# Reading a Binder Interface on an Imm1 Family Immunity Protein

## The starting design and how it sits

The target is an Imm1 family immunity protein from Micromonosporaceae. Proteins of this kind typically protect bacteria from toxins made by their own kin.

Target sequence: MSSGYLLYWGADNTASATTMEEVDEILDRVSAAGPNMVDLTADGNDDAGLQIGVGHPHRAVVLIFDEDGGYIWQPDVPEWKESIEFSYGGQPAVYSPARTRITPVAARRAVGEYLRTGALPADMRVDPEN

The binder is a minibinder of 68 residues.

Starting design: DAEEVKKWVKSAKARYFLINGKYLVQIRYTTKSGEKKRKDFYMDPETKKVLDPDDTLAQQLLALVNSQ

Computed backbone of the complex, before any changes:
């Protein structure tokens, strides 16, 4: 990590981070408030980044939003039993079981690895549908 | 109407995400006073209209983006 990140959630909450530890601390704070989507972009580049759903006890959302991105999922994790609603910019955002096919712990690992290397852990896949 | 929002908005840029069959539109805009703001709203993917007919700001910002 050689540059900073901007995290945005809710109607107008923002926070800056320079390390994965700071990113995780912010995501923990948001998670404690309930299911929310967080936008994470590199400082100075808001055209690409991550959308991260936190706050559900069993499943998360991770979307890489660039031309080659998509929803990250784990083949070894079954689809959740129902759709999950996250708050996104003050709107309800309902995600299907296919979009939440990743655990909260794995989601943090995916975020960390992607920000560090631009790649995903070997146990994860990308669904390019957007 | 884009003309009303042009009186106080300097620039706007949109992103579109398909969520549960609807487009979540995220518009980042800068006011003429220099404030940076964001408006999120749902749009019907077929009609291209803002789903909430009473959300005048969303309608105006979308019209502005589409006029650029």
């Amino acid at each position: 990590m050689s540059s900073g990140y901007l995290l945005y959630w809710g109607a107008d909450n923002t926070a800056s981070a320079t390390t994965m530890e700071e990113v995780d601390e912010i995501l923990d704070r948001v998670s404690a408030a309930g299911p929310n989507m967080v936008d994470l972009t590199a400082d100075g580049n808001d055209d690409a980044g991550l959308q991260i759903g936190v706050g559900h006890p069993h499943r998360a959302v991770v979307l890489i939003f660039d031309e080659d991105g998509g929803y990250i999922w784990q083949p070894d994790v079954p689809e959740w039993k129902e759709s999950i609603e996250f708050s996104y910019g003050g709107q309800p955002a309902v995600y299907s079981p296919a979009r939440t096919r990743i655990t909260p712990v794995a989601a943090r690992r995916a975020v960390g690895e992607y920000l560090r290397t631009g790649a995903l852990p070997a146990d994860m896949r990308v669904d390019p549908e957007n | 109407d884009a003309e009303e929002v042009k009186k106080w908005v300097k620039s706007a840029k949109a992103r579109y995400f398909l969520i549960n069959g609807k487009y979540l539109v995220q518009i980042r805009y800068t006011t003429k006073s220099g404030e940076k703001k964001r408006k999120d709203f749902y749009m019907d993917p077929e009609t291209k209209k803002v789903l909430d007919p009473d959300d005048t700001l969303a309608q105006q910002l979308l019209a502005l983006v589409n006029s650029q």

Everything reported below, structures and rankings alike, is computed; none of it has been measured in a laboratory.

Three binder strands face the target. On strand 1, K13 forms a salt bridge with the target's D47, R15 hydrogen-bonds to the backbone of D46 and rests on F65, F17 sits among Q51, L63 and F65, and I19 nestles against Y88, A93 and Y95. On strand 2, L24 touches Y88 and Q91, Q26 hydrogen-bonds to Y88, and R28 pairs with D46. On strand 3, R38 pairs with D39 and lies against Y8, D40 sits by G89 while its backbone bonds to Q91, and Y42 covers Q91 and P92 and hydrogen-bonds to the backbone of P92. The binder thus offers a greasy middle with charged edges.

In each change below, the residue being replaced is the binder's. Each variant is compared with the running best, which at first is the starting design.

## Strand 1 against the target's Y88–Y95 stretch

Q: I19 on strand 1 and L24 on strand 2 change together, I19→F and L24→I. What happens?

A: The pair ranks far lower, and the running best stays. I19 had touched Y88, A93 and Y95, and L24 had touched Y88 and Q91; the model offers no reliable placement for either replacement. Perhaps the larger ring at 19 fits poorly, but the pair cannot show which change does the harm.

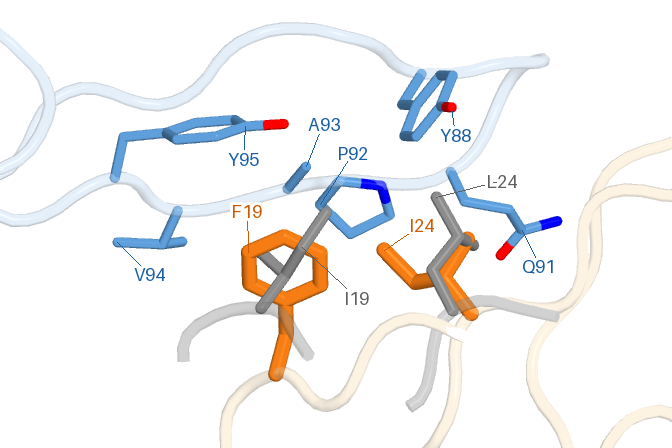
Close-up of I19→F and L24→I, old side chains gray, new ones orange, and target residues including Y88, Q91, A93 and Y95 blue. Dashes in these pictures mark polar contacts in a single prediction; the text goes by what most predictions agree on, which may be fewer bonds.

Q: Now I19 changes alone, to a side chain of the same size but different branching: I19→L. Does the site notice?

A: It does: predicted affinity decreases, and I19 is kept. L19 still reaches the target's A93 and Y95 but loses Y88. Since size is unchanged, the likely issue is shape.

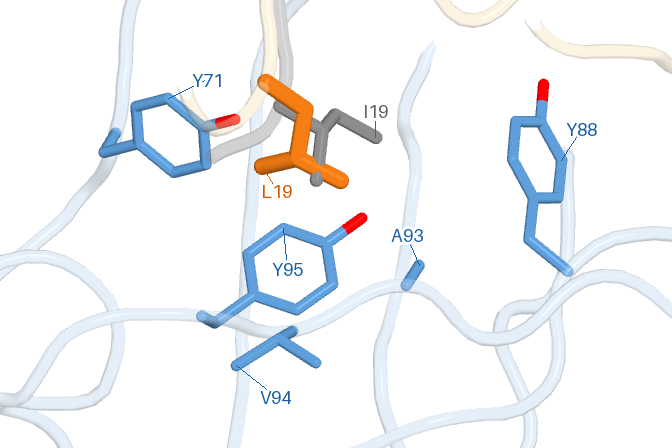
Close-up of I19→L with target residues Y88, A93 and Y95 among those drawn.

Q: K13→H and I19→W come together, both on strand 1. How does this variant fare?

A: It is far inferior by the score, so neither change is carried forward. K13 had a salt bridge with the target's D47, and I19 its three hydrophobic neighbours; no dependable pose shows what H13 and W19 do instead. Histidine is a weaker positive charge and tryptophan is much bulkier than isoleucine, so either could contribute.

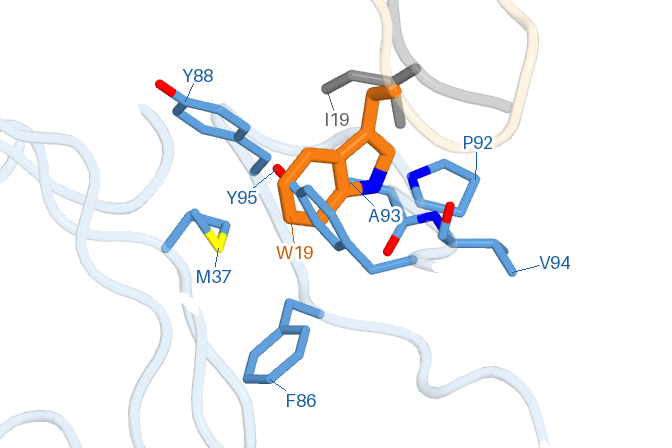
Close-up of I19→W, laid onto the earlier design's pose, with target residues Y88, A93 and Y95 among those drawn.

## The loop, strand 3 and position 17

Q: N20→D in the loop after strand 1 joins D40→A on strand 3. What does the pair do?

A: Its ranking is essentially level, and the running best remains. D20, like N20, only grazes the target's V94. A40 keeps faint contact with Y88, G89 and Q91, but the backbone bond to Q91 is no longer seen, and I19 loses Y88. The D40 side chain probably contributes little, though two changes at once could also offset each other.

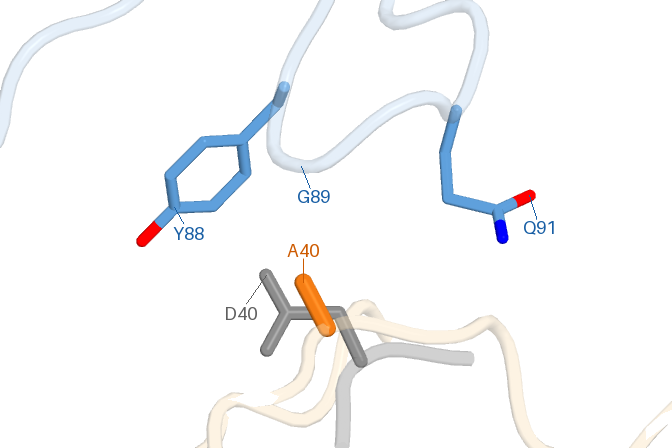
Close-up of D40→A with target residues Y88, G89 and Q91.

Q: F17→Q on strand 1 and L24→D on strand 2 put polar groups where hydrophobic ones stood. What follows?

A: Predicted affinity decreases sharply, and both changes are dropped. F17 had rested on the target's Q51, L63 and F65, and L24 on Y88 and Q91. The new side chains have no placement worth trusting. A charged aspartate beside the ring of Y88 is a plausible culprit, but the pair leaves the blame open.

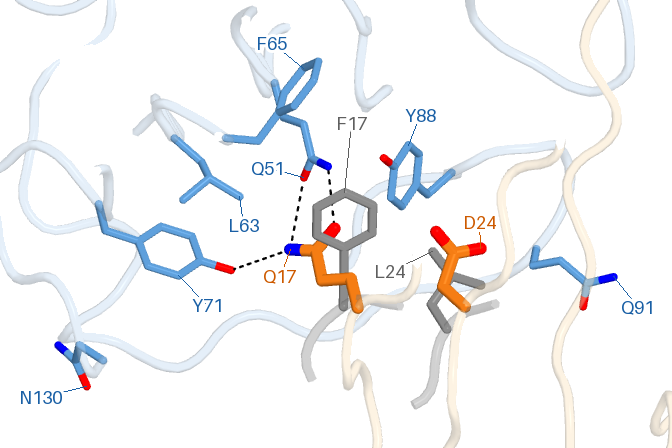
Close-up of F17→Q and L24→D with target residues Q51, L63, F65, Y88 and Q91 among those drawn.

Q: D40 changes alone this time, from a small acid to a large aromatic: D40→Y. Better, worse or neither?

A: Neither; it ranks about even, and D40 stays. Y40 gains a hydrogen bond to the target's D39 and contact with Y88, and it keeps G89 and the backbone bond to Q91. Elsewhere, F17 loses L63, Q26 loses its hydrogen bond to Y88, and R28 has less contact with D46. These gains and losses may simply cancel.

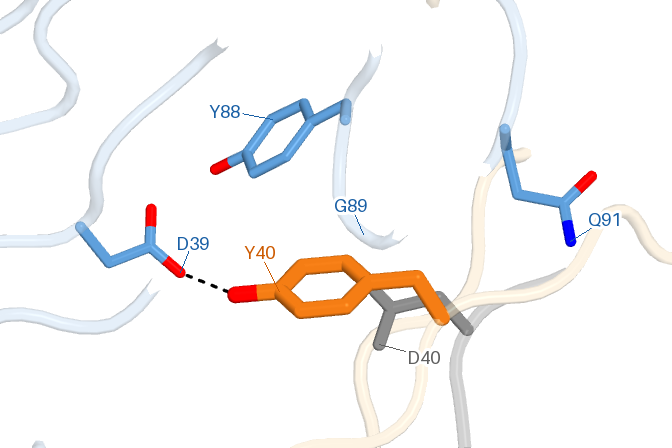
Close-up of D40→Y with target residues D39, Y88, G89 and Q91.

Q: Two tyrosines arrive together, F17→Y on strand 1 and R38→Y on strand 3. What is the result?

A: The variant ranks far lower, and the running best is unchanged. F17 had sat on the target's Q51, L63 and F65, while R38 paired with D39 and lay against Y8; neither tyrosine has a pose firm enough to read. Tyrosine cannot replace arginine's positive charge opposite D39, which may matter, but F17→Y is not ruled out as a cause.

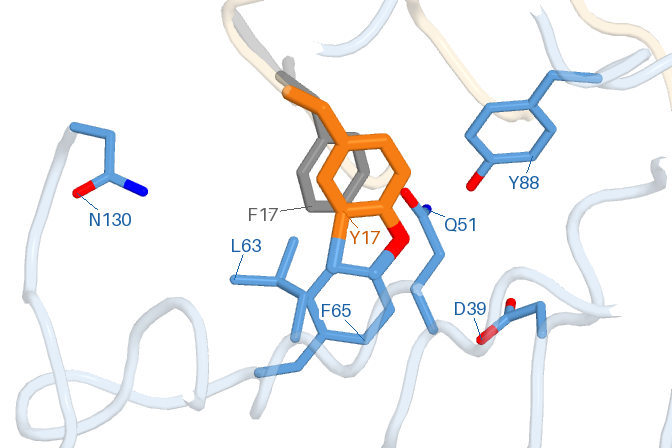
Close-up of F17→Y with target residues D39, Q51, L63, F65 and Y88 among those drawn.

Q: D54→K reverses a charge in a binder loop. Does it register?

A: Hardly: the two designs score alike, and D54 is retained. Neither D54 nor K54 makes a lasting contact with the target, so the likely reason is that this position lies outside the interface.

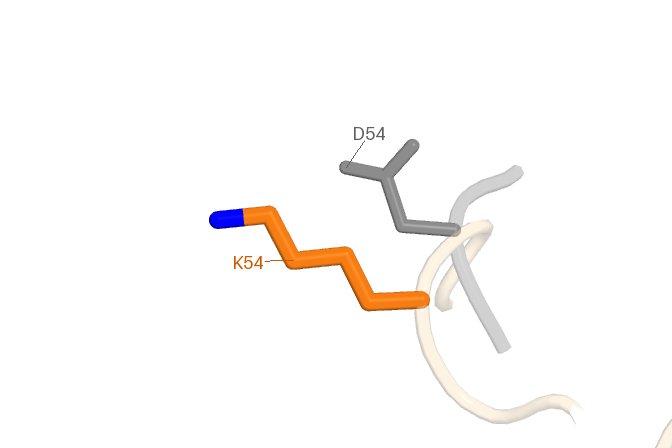
Close-up of D54→K, where no target residue is close enough to be drawn.

## Strand 2, from the acidic loop to Y88

Q: R28→K on strand 2 swaps one positive side chain for another. Is the difference visible?

A: Not in the ranking, which is practically unchanged, so R28 stays. K28 keeps both the salt bridge and the close contact with the target's D46, and retained charge is the likely reason for the tie. Around it, N20 gains a hydrogen bond to the backbone of V94 and D40 touches Y8 but comes near the like-charged D39. Meanwhile F17 loses L63, I19 loses Y95 and D40 loses G89.

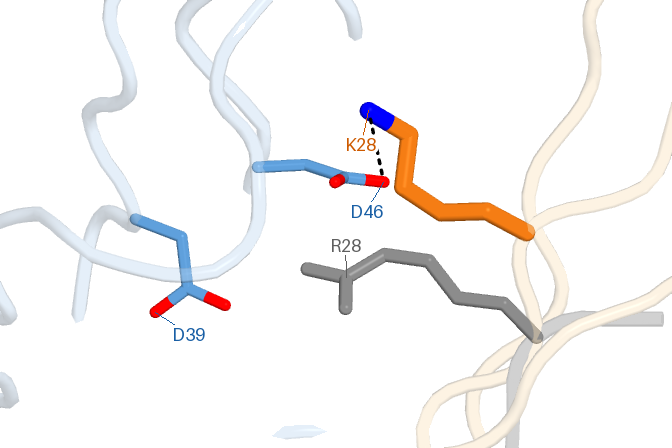
Close-up of R28→K with target residues D39 and D46.

Q: Q26→L, also on strand 2, trades a polar side chain for a greasy one of similar size. What then?

A: This variant is far inferior by the score, and Q26 is kept. Q26 had hydrogen-bonded to the target's Y88. Leucine's side chain cannot form such a bond, which probably accounts for much of the loss, though the variant has no reliable pose to confirm it.

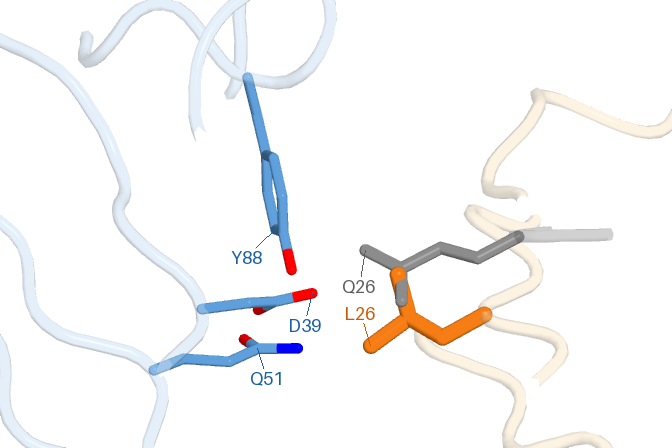
Close-up of Q26→L with target residues D39, Q51 and Y88.

## Position 17 and its neighbours

Q: F17→N, made alone, replaces the ring on strand 1 with a small polar group. How costly is it?

A: Surprisingly, there is no clear shift in rank; the running best still has F17. N17 gives up contact with the target's L63 and F65 but hydrogen-bonds to Q51. Q26 gains contact with Y88, and R15 loses its bond to the backbone of D46. The new bond to Q51 may offset the lost hydrophobic contact.

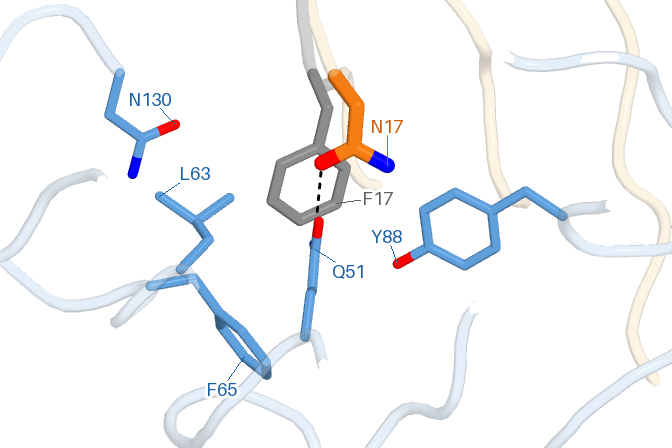
Close-up of F17→N with target residues Q51, L63, F65 and Y88 among those drawn.

Q: F17→W enlarges the ring, and N20→D comes with it in the loop. Where does this pair land?

A: It ranks higher and becomes the running best, so W17 and D20 are both carried forward. W17 covers the same target residues as F17 did, Q51, L63 and F65; D20 now sits firmly against V94, and Q26 gains contact with Y88. A larger aromatic surface may help, but the pair does not divide the credit.

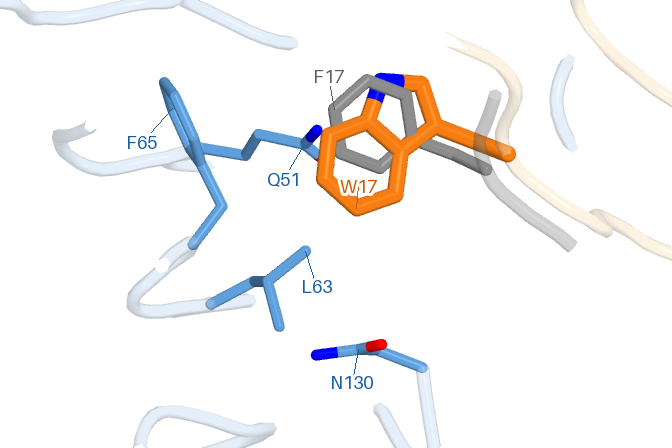
Close-up of F17→W with target residues Q51, L63 and F65 among those drawn.

Q: On strand 3 of this new running best, R38→M and D40→E change together. What does the pair bring?

A: Predicted affinity decreases, and both changes are discarded. M38 still touches the target's Y8 but loses the salt bridge with D39, a likely cost. The whole pose shifts: E40 meets G10, A11 and G89, bonds backbone to backbone with A11, and approaches the like-charged D39. D20 bonds to the backbone of V94, while Q26 and R28 turn to D39. In exchange, W17 loses L63, L24 loses Q91 and Q26 loses Y88.

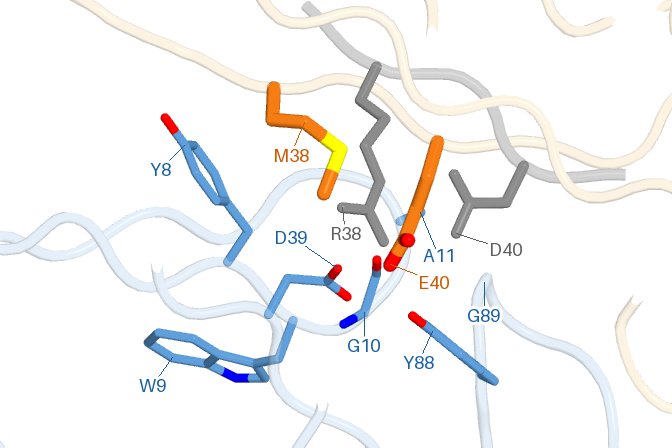
Close-up of R38→M and D40→E with target residues Y8, G10, A11, D39 and G89 among those drawn.

## Strands 1 and 3 together

Q: Y42→W gives strand 3 a larger aromatic near P92. Does it pay?

A: No; the variant ranks far lower, and Y42 stays. Y42 had touched the target's Q91 and P92 and bonded to the backbone of P92. W42 bonds to the backbone of Y88 instead and touches Q91 and A93. Nearby, I19 loses A93, L24 loses Q91 and Q26 loses contact with Y88, despite new contacts from Q26 and R38 to D39. The bulkier ring probably disturbs its neighbours.

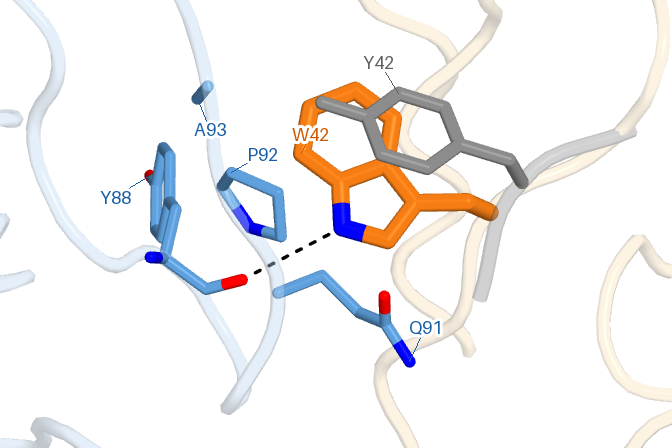
Close-up of Y42→W with target residues Y88, Q91, P92 and A93.

Q: I19→Y tests a tyrosine, alone, at the centre of strand 1. Is there room?

A: Apparently not: predicted affinity decreases greatly, and I19 remains. In the running best, I19 touches the target's Y88 and A93. Y19 has no placement to rely on, but its greater bulk is a reasonable suspect.

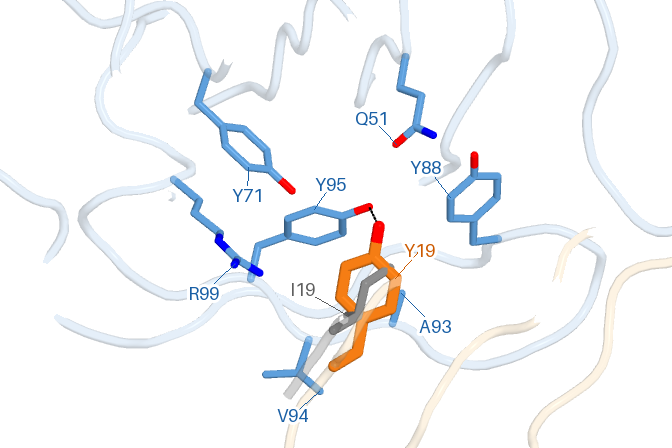
Close-up of I19→Y with target residues Y88, A93 and Y95 among those drawn.

Q: Y42→W returns, now with R15→A on strand 1. What does the combination do?

A: It is inferior by the score, and the running best holds. A15 has no steady contact, whereas R15 had bonded to the backbone of the target's D47. W42 again bonds to the backbone of Y88, touching Y88, Q91 and A93. D20 bonds to the backbone of V94 and Q26 to D39, but I19 loses A93, L24 loses Q91 and Q26 loses Y88. The same disturbance around W42 is the likelier cause, yet the contacts do not explain why the drop is smaller than for Y42→W alone.

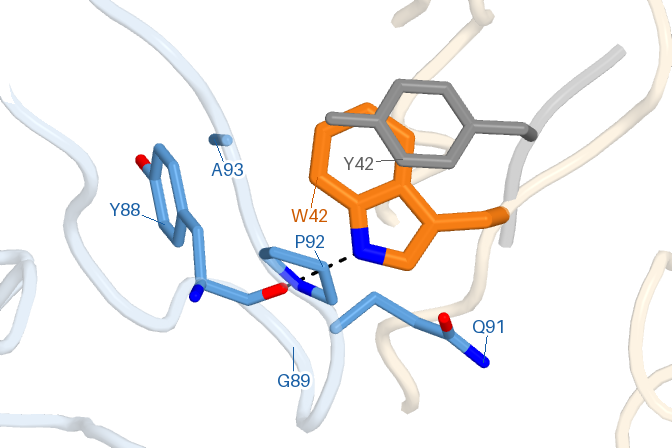
Close-up of Y42→W with target residues Y88, Q91, P92 and A93 among those drawn.

Q: L18→F alters a strand 1 residue with no steady contact to the target. Can it matter?

A: It can: the variant is superior by the score, and F18 joins W17 and D20 in the running best. The one new contact is a hydrogen bond from F18's backbone to the target's R99. Because the side chain itself does not touch the target, the contacts do not fully explain the gain; the ring may help steady the binder.

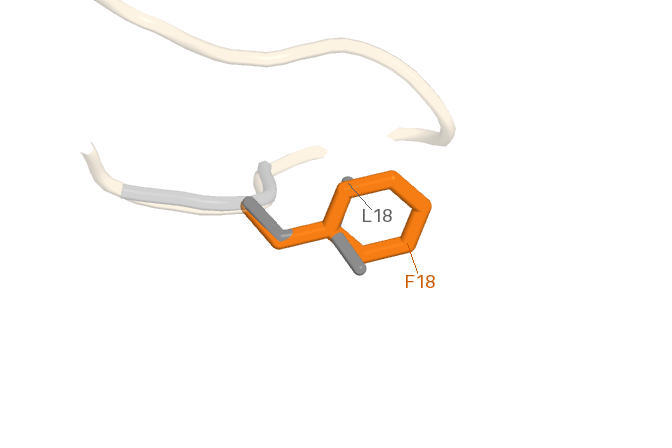
Close-up of L18→F, where no target residue is close enough to be drawn.

Q: F41→Y adds just a hydroxyl on strand 3. Is so small a change felt?

A: Strongly; it ranks far lower, and F41 is kept. F41 had only grazed the target's Q91, and Y41 has no steady contact. D20 gains A93 and the backbone of V94, and Q26 bonds to D39, but F18's backbone bond to R99 disappears, as do I19's contact with A93 and L24's with Q91. Perhaps the added polar group unsettles the binder itself, though the contacts cannot prove it.

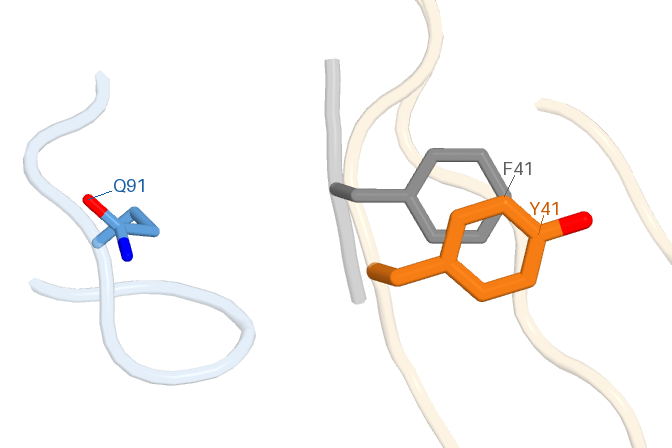
Close-up of F41→Y with target residue Q91.

## The design that emerges

The overall best design carries F17→W, L18→F and N20→D, and it ranks far higher than the start.

Final design: DAEEVKKWVKSAKARYWFIDGKYLVQIRYTTKSGEKKRKDFYMDPETKKVLDPDDTLAQQLLALVNSQ

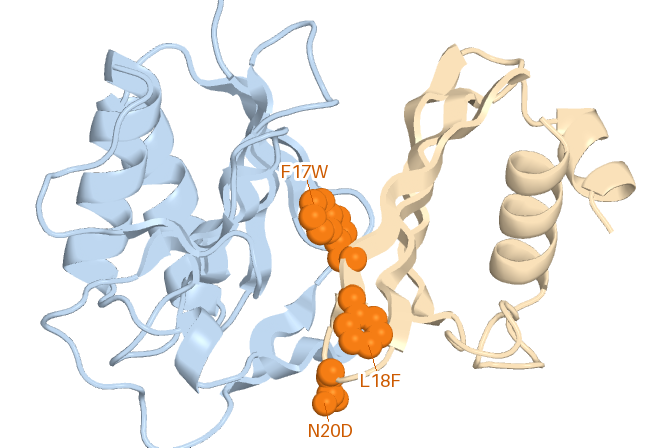
The whole final complex, target pale blue and binder pale orange, with the side chains that differ from the start as orange spheres.

## What this target wants from a binder

The predictions favor a compact isoleucine at 19, against the target's Y88, A93 and Y95. Leucine and tyrosine each lose alone, and phenylalanine and tryptophan lose in pairs, so larger aromatics are best avoided there. Position 17 is more forgiving: tryptophan appears in the best design, but it arrived with D20, and asparagine alone roughly matches phenylalanine.

Around this centre, polar and charged groups have specific jobs. Position 26 favors glutamine, which can hydrogen-bond to Y88, over leucine. Position 28 needs a positive charge facing D46, and arginine and lysine serve about equally. K13 and R15 also suit the acidic D46 and D47, and R38 suits D39, but their replacements were only tried in pairs. The same doubt covers L24, whose hydrophobic contact with Y88 and Q91 looks worth keeping.

On strand 3, tyrosine at 42 is preferred over tryptophan. The side chain at 40 seems flexible, since tyrosine alone changes little, though glutamate fell short alongside R38→M. Residues that hardly touch the target still deserve care: phenylalanine is favored at both 18 and 41, while D54, far from the interface, tolerates a reversed charge.